# Refining a minibinder against a Bacteroidales aspartyl protease

The target is an aspartyl protease from Bacteroidales, possibly a single domain of a larger protein. Its binding site consists mainly of a helix and a loop, which together present leucine and proline amid several glutamates.

Target sequence: MRYLFPILFLLGISISSCNQAKDKYDPYNTGTSNDSTEITNSSYFEIDFKKTEANVKNIHVKLNDAIGYDALFDTGCSGMMISELEKAELLKSKTLTNADYVGESYVTLADGSVITHPVYNLRSVSVIDKNGITHTLNDIYVTVAENPEADVIIGNAVIDNLAKNSYTVDLKNKVIKFE

Starting 64-residue binder: MEKLAVYFDSKGDPVLAMVVKDDERSEERIERARAKGFEVKVFDLDDDSVIEFVAENGLEFLLD

The predicted pose of the binder on its target:
Amino acid sequence: MRYLFPILFLLGISISSCNQAKDKYDPYNTGTSNDSTEITNSSYFEIDFKKTEANVKNIHVKLNDAIGYDALFDTGCSGMMISELEKAELLKSKTLTNADYVGESYVTLADGSVITHPVYNLRSVSVIDKNGITHTLNDIYVTVAENPEADVIIGNAVIDNLAKNSYTVDLKNKVIKFE
Amino acid sequence: MEKLAVYFDSKGDPVLAMVVKDDERSEERIERARAKGFEVKVFDLDDDSVIEFVAENGLEFLLD
């Protein structure tokens, strides 16, 4: 039987924009100086996750208080990513506009060539916990991958602001515990 | 062998058009977009009515 591991590896390559860095902007600099985590600063909460067919963990997020997406929970990614498809959907709904454009993310490929991906400010990124409580982060920078099939990714810029101290992945109950 | 993939949101509204090749890799990419919850329809690039549809709907248009 043929072994299809290379297909899964190609998925990782299509998300390479997570590795960028230009001092013009900082993926961890969300533009928010307020306490977007103020709603539950000492509270414990749990978010359900689902394992995808690619054997990764997804959580459901709502962007700009308008459109929900299943996003890859990825602590190996520094920022947040969407594809041109999610960007187009958000623009068409008018919850994202060209005024939200921040700049470009630069990535140097192994052959020395440089590619760029647009960076937008998401006005909000929200998750709903198991008790129906909404947790919202404001003014999150998102990098836009060109491939419409690319995953929506929740990286450390979001995860580290949801968790005050730690998070735990509970494999048996399929939840991520934030505290 | 190039075709036009038009992506539709969950409400059936078109949101993106992209030039794709008529090959197995493009089919795999389209299936992954479907798994994300989008519907995708593929058209011949030489179909003038499809080009007019893209222009009339103001769709974002990507070249592969």
């Amino acid at each position: 039987m043929r072994y299809l591991f290379p297909i899964l590896f190609l998925l990782g390559i299509s998300i390479s924009s997570c590795n960028q860095a230009k001092d013009k902007y900082d993926p961890y600099n969300t533009g928010t100086s307020n306490d977007s985590t103020e709603i539950t600063n000492s509270s414990y909460f749990e978010i359900d996750f689902k394992k995808t067919e690619a054997n990764v963990k997804n959580i459901h997020v709502k962007l700009n208080d308008a459109i929900g997406y299943d996003a890859l929970f990825d602590t190996g990614c520094s920022g947040m990513m969407i594809s041109e498809l999610e960007k187009a959907e958000l623009l068409k709904s008018k919850t994202l506009t060209n005024a939200d454009y921040v700049g470009e993310s630069y990535v140097t490929l192994a052959d020395g060539s440089v590619i760029t991906h647009p960076v937008y400010n998401l006005r909000s990124v929200s998750v709903i916990d198991k008790n129906g409580i909404t947790h919202t982060l404001n003014d999150i920078y998102v990098t836009v991958a060109e491939n419409p099939e690319a995953d929506v990714i929740i990286g450390n810029a979001v995860i580290d602001n949801l968790a005050k101290n730690s998070y735990t992945v509970d494999l048996k109950n399929k939840v991520i515990k934030f505290e | 062998m190039e075709k036009l993939a038009v992506y539709f949101d969950s409400k059936g509204d078109p949101v993106l058009a992209m030039v794709v090749k008529d090959d197995e890799r493009s089919e795999e990419r389209i299936e992954r977009a479907r798994a994300k919850g989008f519907e995708v329809k593929v058209f011949d690039l030489d179909d003038d009515s499809v080009i007019e549809f893209v222009a009339e709907n103001g769709l974002e248009f990507l070249l592969d």

All structures and binding effects here are computed, not measured. Every mutation is in the binder, and each variant is built from and compared with the current lead, the best design so far.

## 1. E28K and E60S

Binder Glu28 has no stable target contact, while Glu60 forms a salt bridge with target Lys87 and lies near the like-charged Glu84. The modelled interaction gets weaker. Neither new residue engages the target. Losing the salt bridge may outweigh any relief from repulsion, but the mutations are not tested separately.

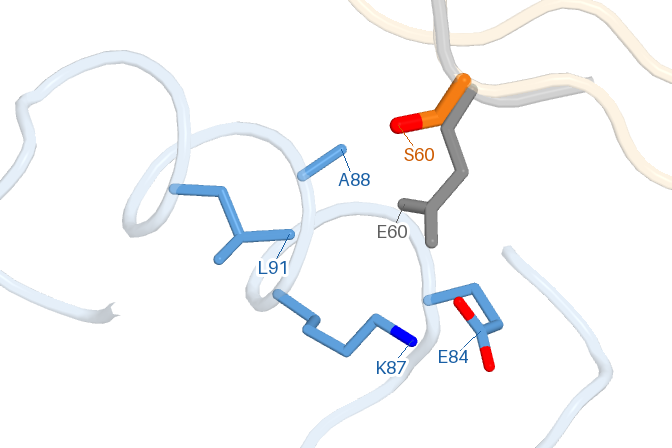
E60S near target Glu84, Lys87 and Ala88, with the old side chain gray, the new one orange and target residues blue. Here and below, any dashes link polar atoms that lie close in one sampled model; the discussion ignores those that don't recur across predictions.

## 2. P14W

The backbone of loop residue Pro14 hydrogen-bonds to target Lys92. With tryptophan here, predicted affinity decreases, and the binder cannot be placed reliably. Proline restricts backbone motion, so it may hold this loop in a useful shape.

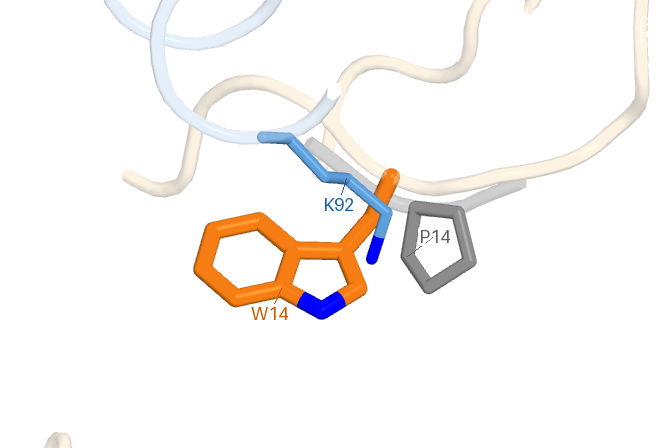
P14W near target Lys92, with the variant overlaid on the earlier pose.

## 3. P14L, M18F and A35E

Pro14 bonds to target Lys92, Met18 rests against target Pro148, and Ala35 has no regular partner. This variant scores far below the lead, and its binding mode is uncertain. A looser loop, a bulky ring or added negative charge near an acidic surface could each contribute.

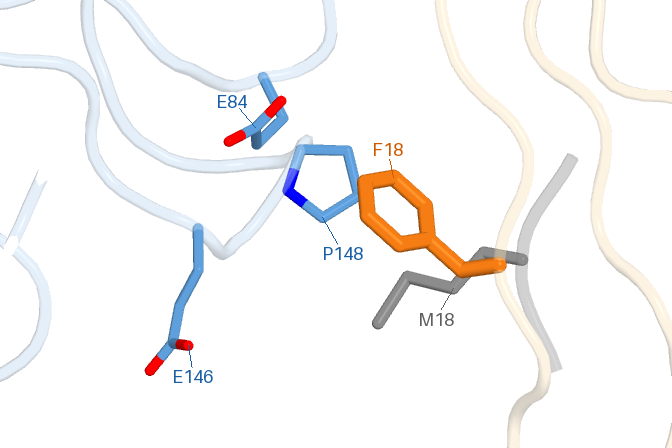
M18F near target Glu84, Glu146 and Pro148, overlaid on the earlier pose.

## 4. R29T

Arg29, in the binder's first helix, lies against target Glu149 and forms a salt bridge with it. The mutation is predicted to diminish binding. No dependable pose emerges, but short, neutral threonine presumably cannot replace arginine's reach or charge.

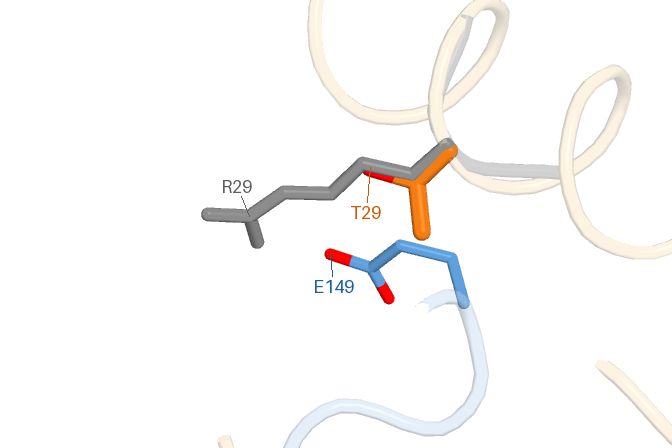
R29T near target Glu149, overlaid on the earlier pose.

## 5. R29H

Histidine now replaces the same arginine, the partner of target Glu149. Predicted affinity decreases sharply, again without a reliable pose. Histidine is shorter than arginine and mostly uncharged at neutral pH, so both substitutions suggest a need for a long, positive side chain.

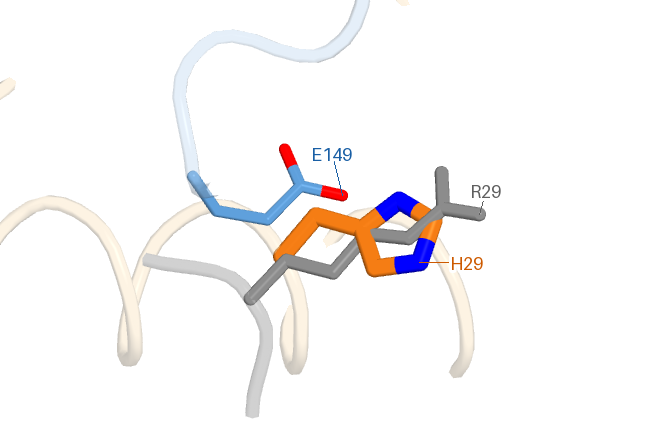
R29H near target Glu149.

## 6. Y7Q, D9E and R32Q

Tyr7 touches target Leu85 and Pro148, Asp9 sits against the like-charged Glu89, and Arg32 contacts Glu149. The modelled interaction gets much weaker, and the binder's position becomes unclear. Removing an aromatic ring and a positive charge while lengthening an acid probably suits this site poorly, though no single mutation can be blamed.

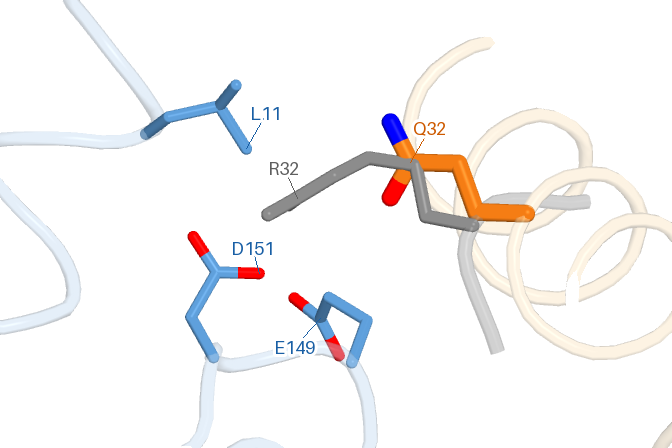
R32Q near target Glu149 and Asp151, overlaid on the earlier pose.

## 7. E28Q

Glu28, in the first helix, makes no lasting contact with the target. Predicted binding is essentially unchanged, and the lead stays. Glutamine finds no partner either, suggesting that this negative charge matters little.

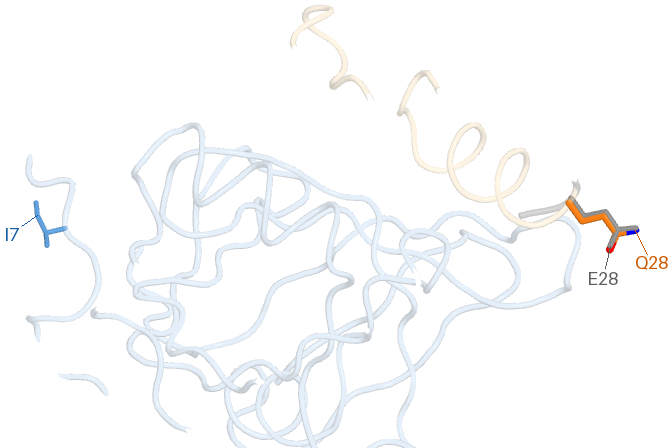
E28Q with target Ile7.

## 8. M18F and F38V

Met18 meets target Pro148, and Phe38 covers target Leu85 and Glu89. The variant is predicted to bind far more weakly, with no trustworthy pose. Valine may leave a gap, and phenylalanine may crowd the proline. Both variants containing M18F fare very poorly, but neither isolates it.

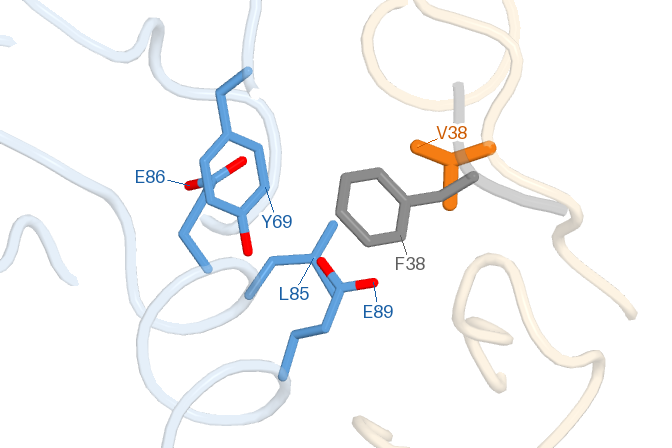
F38V near target Tyr69, Leu85, Glu86 and Glu89, overlaid on the earlier pose.

## 9. L4I and V15I

Leu4, in the first strand, has no steady target partner, while Val15, in the second, touches target Glu89. The pair is predicted to boost binding and is carried forward in a new lead.

Ile15 reaches target Lys92 as well as Glu89, Ile4 makes no contact, and binder Phe38 shifts from target Glu89 to Glu86. Isoleucine keeps valine's strand-friendly branching and adds a carbon, which may improve packing at position 15, although L4I could also contribute.

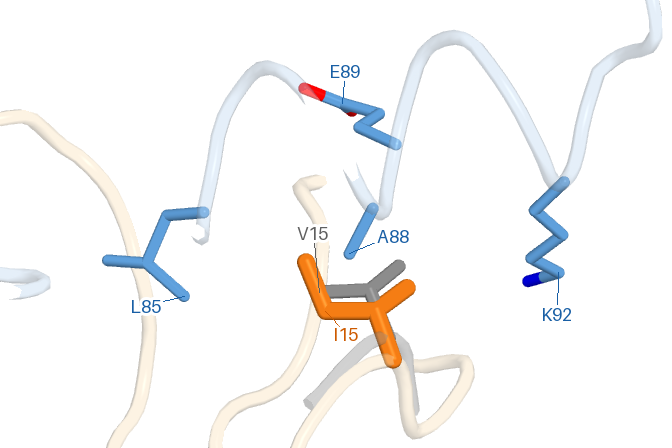
V15I near target Leu85, Ala88, Glu89 and Lys92.

## 10. D23P

Asp23 lies in a loop and does not engage the target. The variant scores below the current lead. Pro23 makes no contact either, but binder Arg32 gains a hydrogen bond to the backbone of target Glu149, and binder Lys36 loses packing against Glu149 and Ala150. Proline may strain the loop leading into their helix.

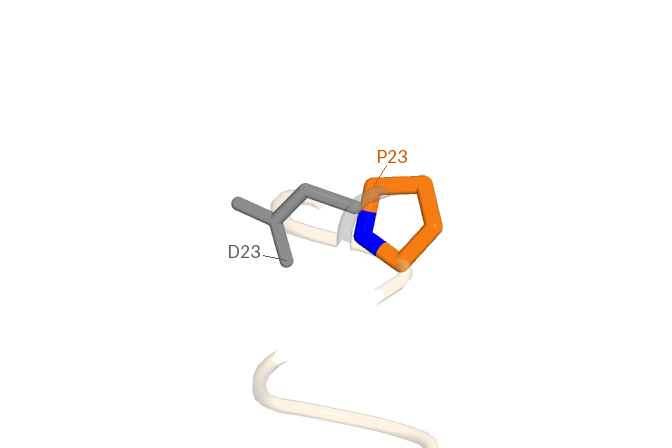
D23P, with no target residue close enough to draw.

## 11. D9T

In the current lead, Asp9 presses against target Glu89, a like charge, and forms a salt bridge with target Lys92. The modelled interaction gets stronger, and this variant becomes the lead.

Thr9 keeps the Glu89 contact without the charge, so relief from repulsion probably outweighs the lost salt bridge. Binder Pro14 regains its backbone bond to target Lys92. Binder Arg32 and Lys36 shift just as with D23P, so those shifts alone explain neither outcome.

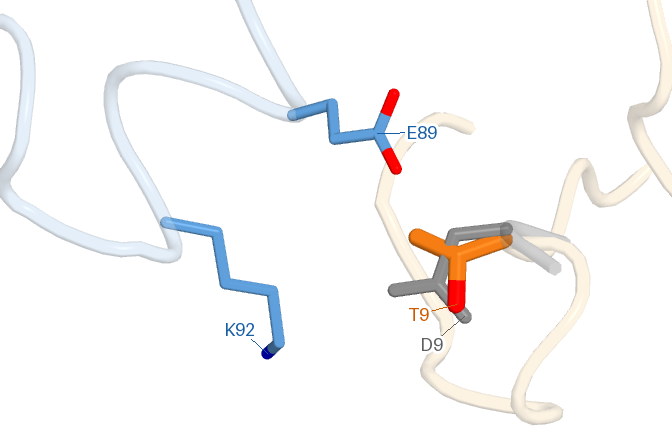
D9T near target Glu89 and Lys92.

## 12. M18L and S49A

Met18 lies against target Pro148, whereas Ser49, in the second helix, has no regular contact. Predicted affinity decreases. Leu18 still touches the proline and Ala49 has no partner, but binder Arg32 loses its bond to the target Glu149 backbone. Either mutation could be responsible.

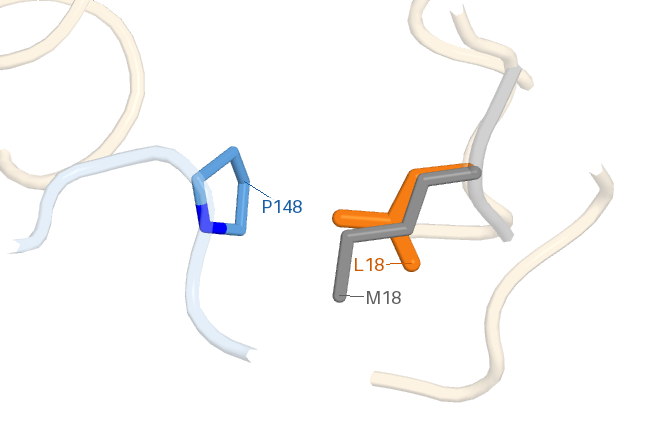
M18L near target Pro148.

## 13. D23P and E39Q

Neither Asp23 nor Glu39, in the third strand, holds a target contact. This combination is predicted to bind more weakly.

The replacements make no contacts themselves. Binder Ile15 gains target Ala88 and binder Arg29 gains Pro148, while the hydrogen bonds from binder Pro14 and Arg32 disappear. Given its earlier result alone, D23P is the likelier cause.

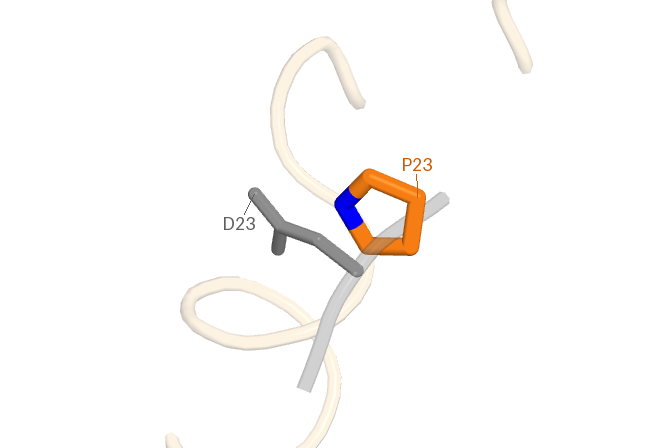
D23P, with the old binder overlaid on the new pose and no target residue near enough to draw.

## 14. S26G

Ser26, in the first helix, has no persistent target partner. The variant scores about level with the lead and is not kept. Glycine also makes no contact, and although it often destabilizes helices, it appears tolerated here.

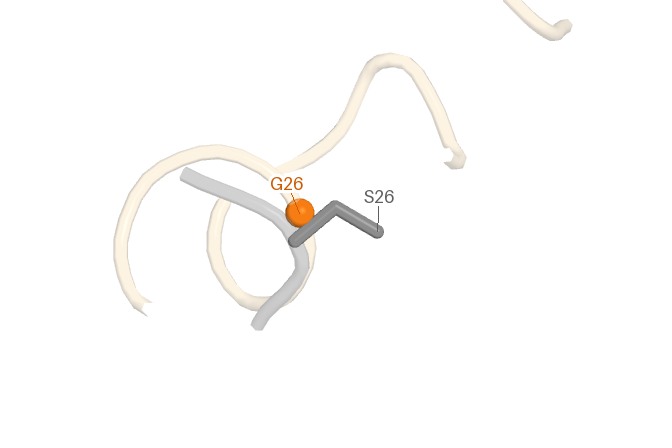
S26G, with no target residue close enough to draw.

## 15. M18L

Met18, which contacts target Pro148, now changes alone. The mutation is predicted to diminish binding. Leucine retains that contact, but binder Arg32 again loses its bond to the target Glu149 backbone. S49A is therefore not needed for the decline, and flexible, unbranched methionine may simply fit the proline better.

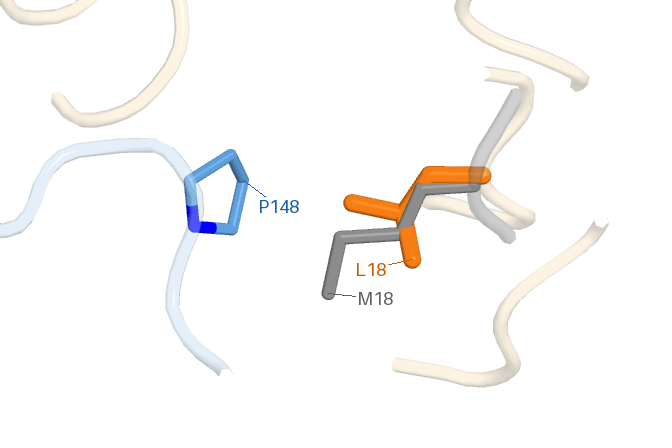
M18L beside target Pro148.

## 16. L45G, V54I and F61L

Loop residues Leu45 and Phe61 and second-helix residue Val54 all lack stable target contacts. Predicted affinity increases, and all three mutations enter the lead.

None of the new residues engages the target. Elsewhere, binder Ile15 gains target Ala88, Leu16 gains Glu84, and Phe38 recovers Glu89, while the Arg32 backbone bond and the Glu60 salt bridge are lost. Repacking within the binder may seat it better against the target helix, but the credit cannot be divided.

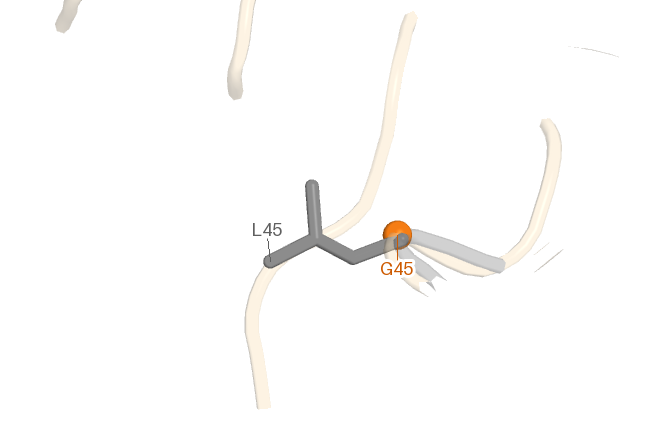
L45G, with the old binder overlaid on the new pose and no target residue near enough to draw.

## 17. M18L

In the updated lead, Met18 still rests against target Pro148. With leucine, the modelled interaction gets weaker. The proline contact survives, but binder Phe38 loses target Glu89. This lead already lacks the Arg32 bond, so side-chain shape is a more consistent explanation for methionine's advantage.

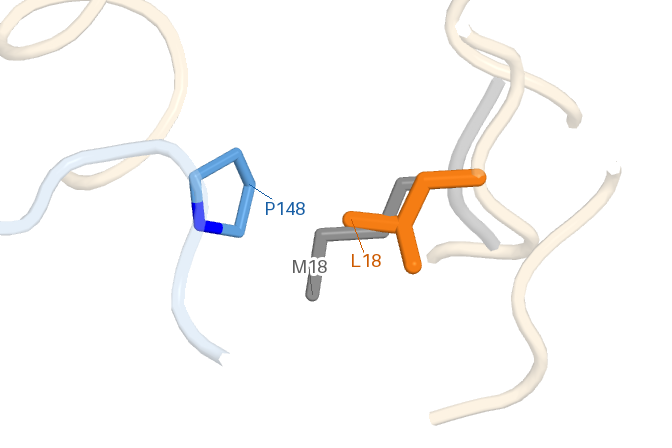
M18L next to target Pro148.

## The resulting design

The best design is variant 16, carrying L4I, D9T, V15I, L45G, V54I and F61L. It is predicted to bind far more tightly than the starting binder, with a confidently modelled interface.

Final sequence: MEKIAVYFTSKGDPILAMVVKDDERSEERIERARAKGFEVKVFDGDDDSVIEFIAENGLELLLD

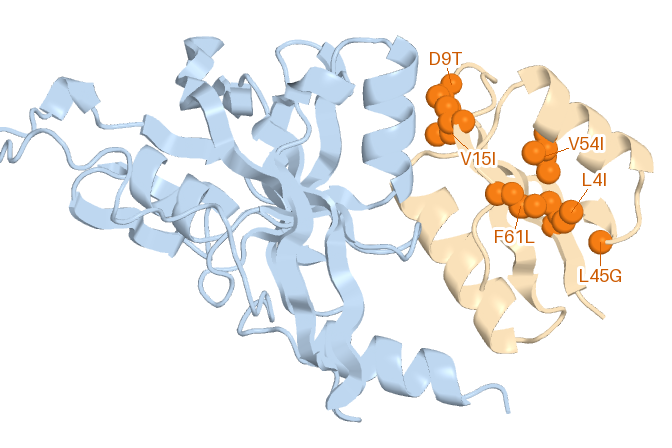
The final complex, with the target pale blue, the binder pale orange and side chains that differ from the start as orange spheres.

## What this target wants

The predictions favor a hydrophobic center over target Leu85 and Pro148, supplied by binder Tyr7, Leu16, Met18 and Phe38. Methionine is preferred to leucine at position 18, and neighboring Ile15 extends the packing along the target helix.

Around this center, the favored design meets glutamates with positive or neutral side chains. Binder Arg29 pairs with target Glu149, with Arg32 alongside, and neutral Thr9 does better than aspartate beside target Glu89. Binder Lys36, never mutated here, forms a salt bridge with target Glu86 and hydrogen bonds to Ser83 and the backbone of Pro148 and Ala150.

The predictions argue against shortening and neutralizing Arg29, replacing Pro14 with a large residue, or putting proline at binder position 23. Removing the aromatic rings at 7 and 38 also looks risky, though that evidence comes from combined mutations. Positions without target contacts still deserve attention, since changing them can shift predicted binding in either direction.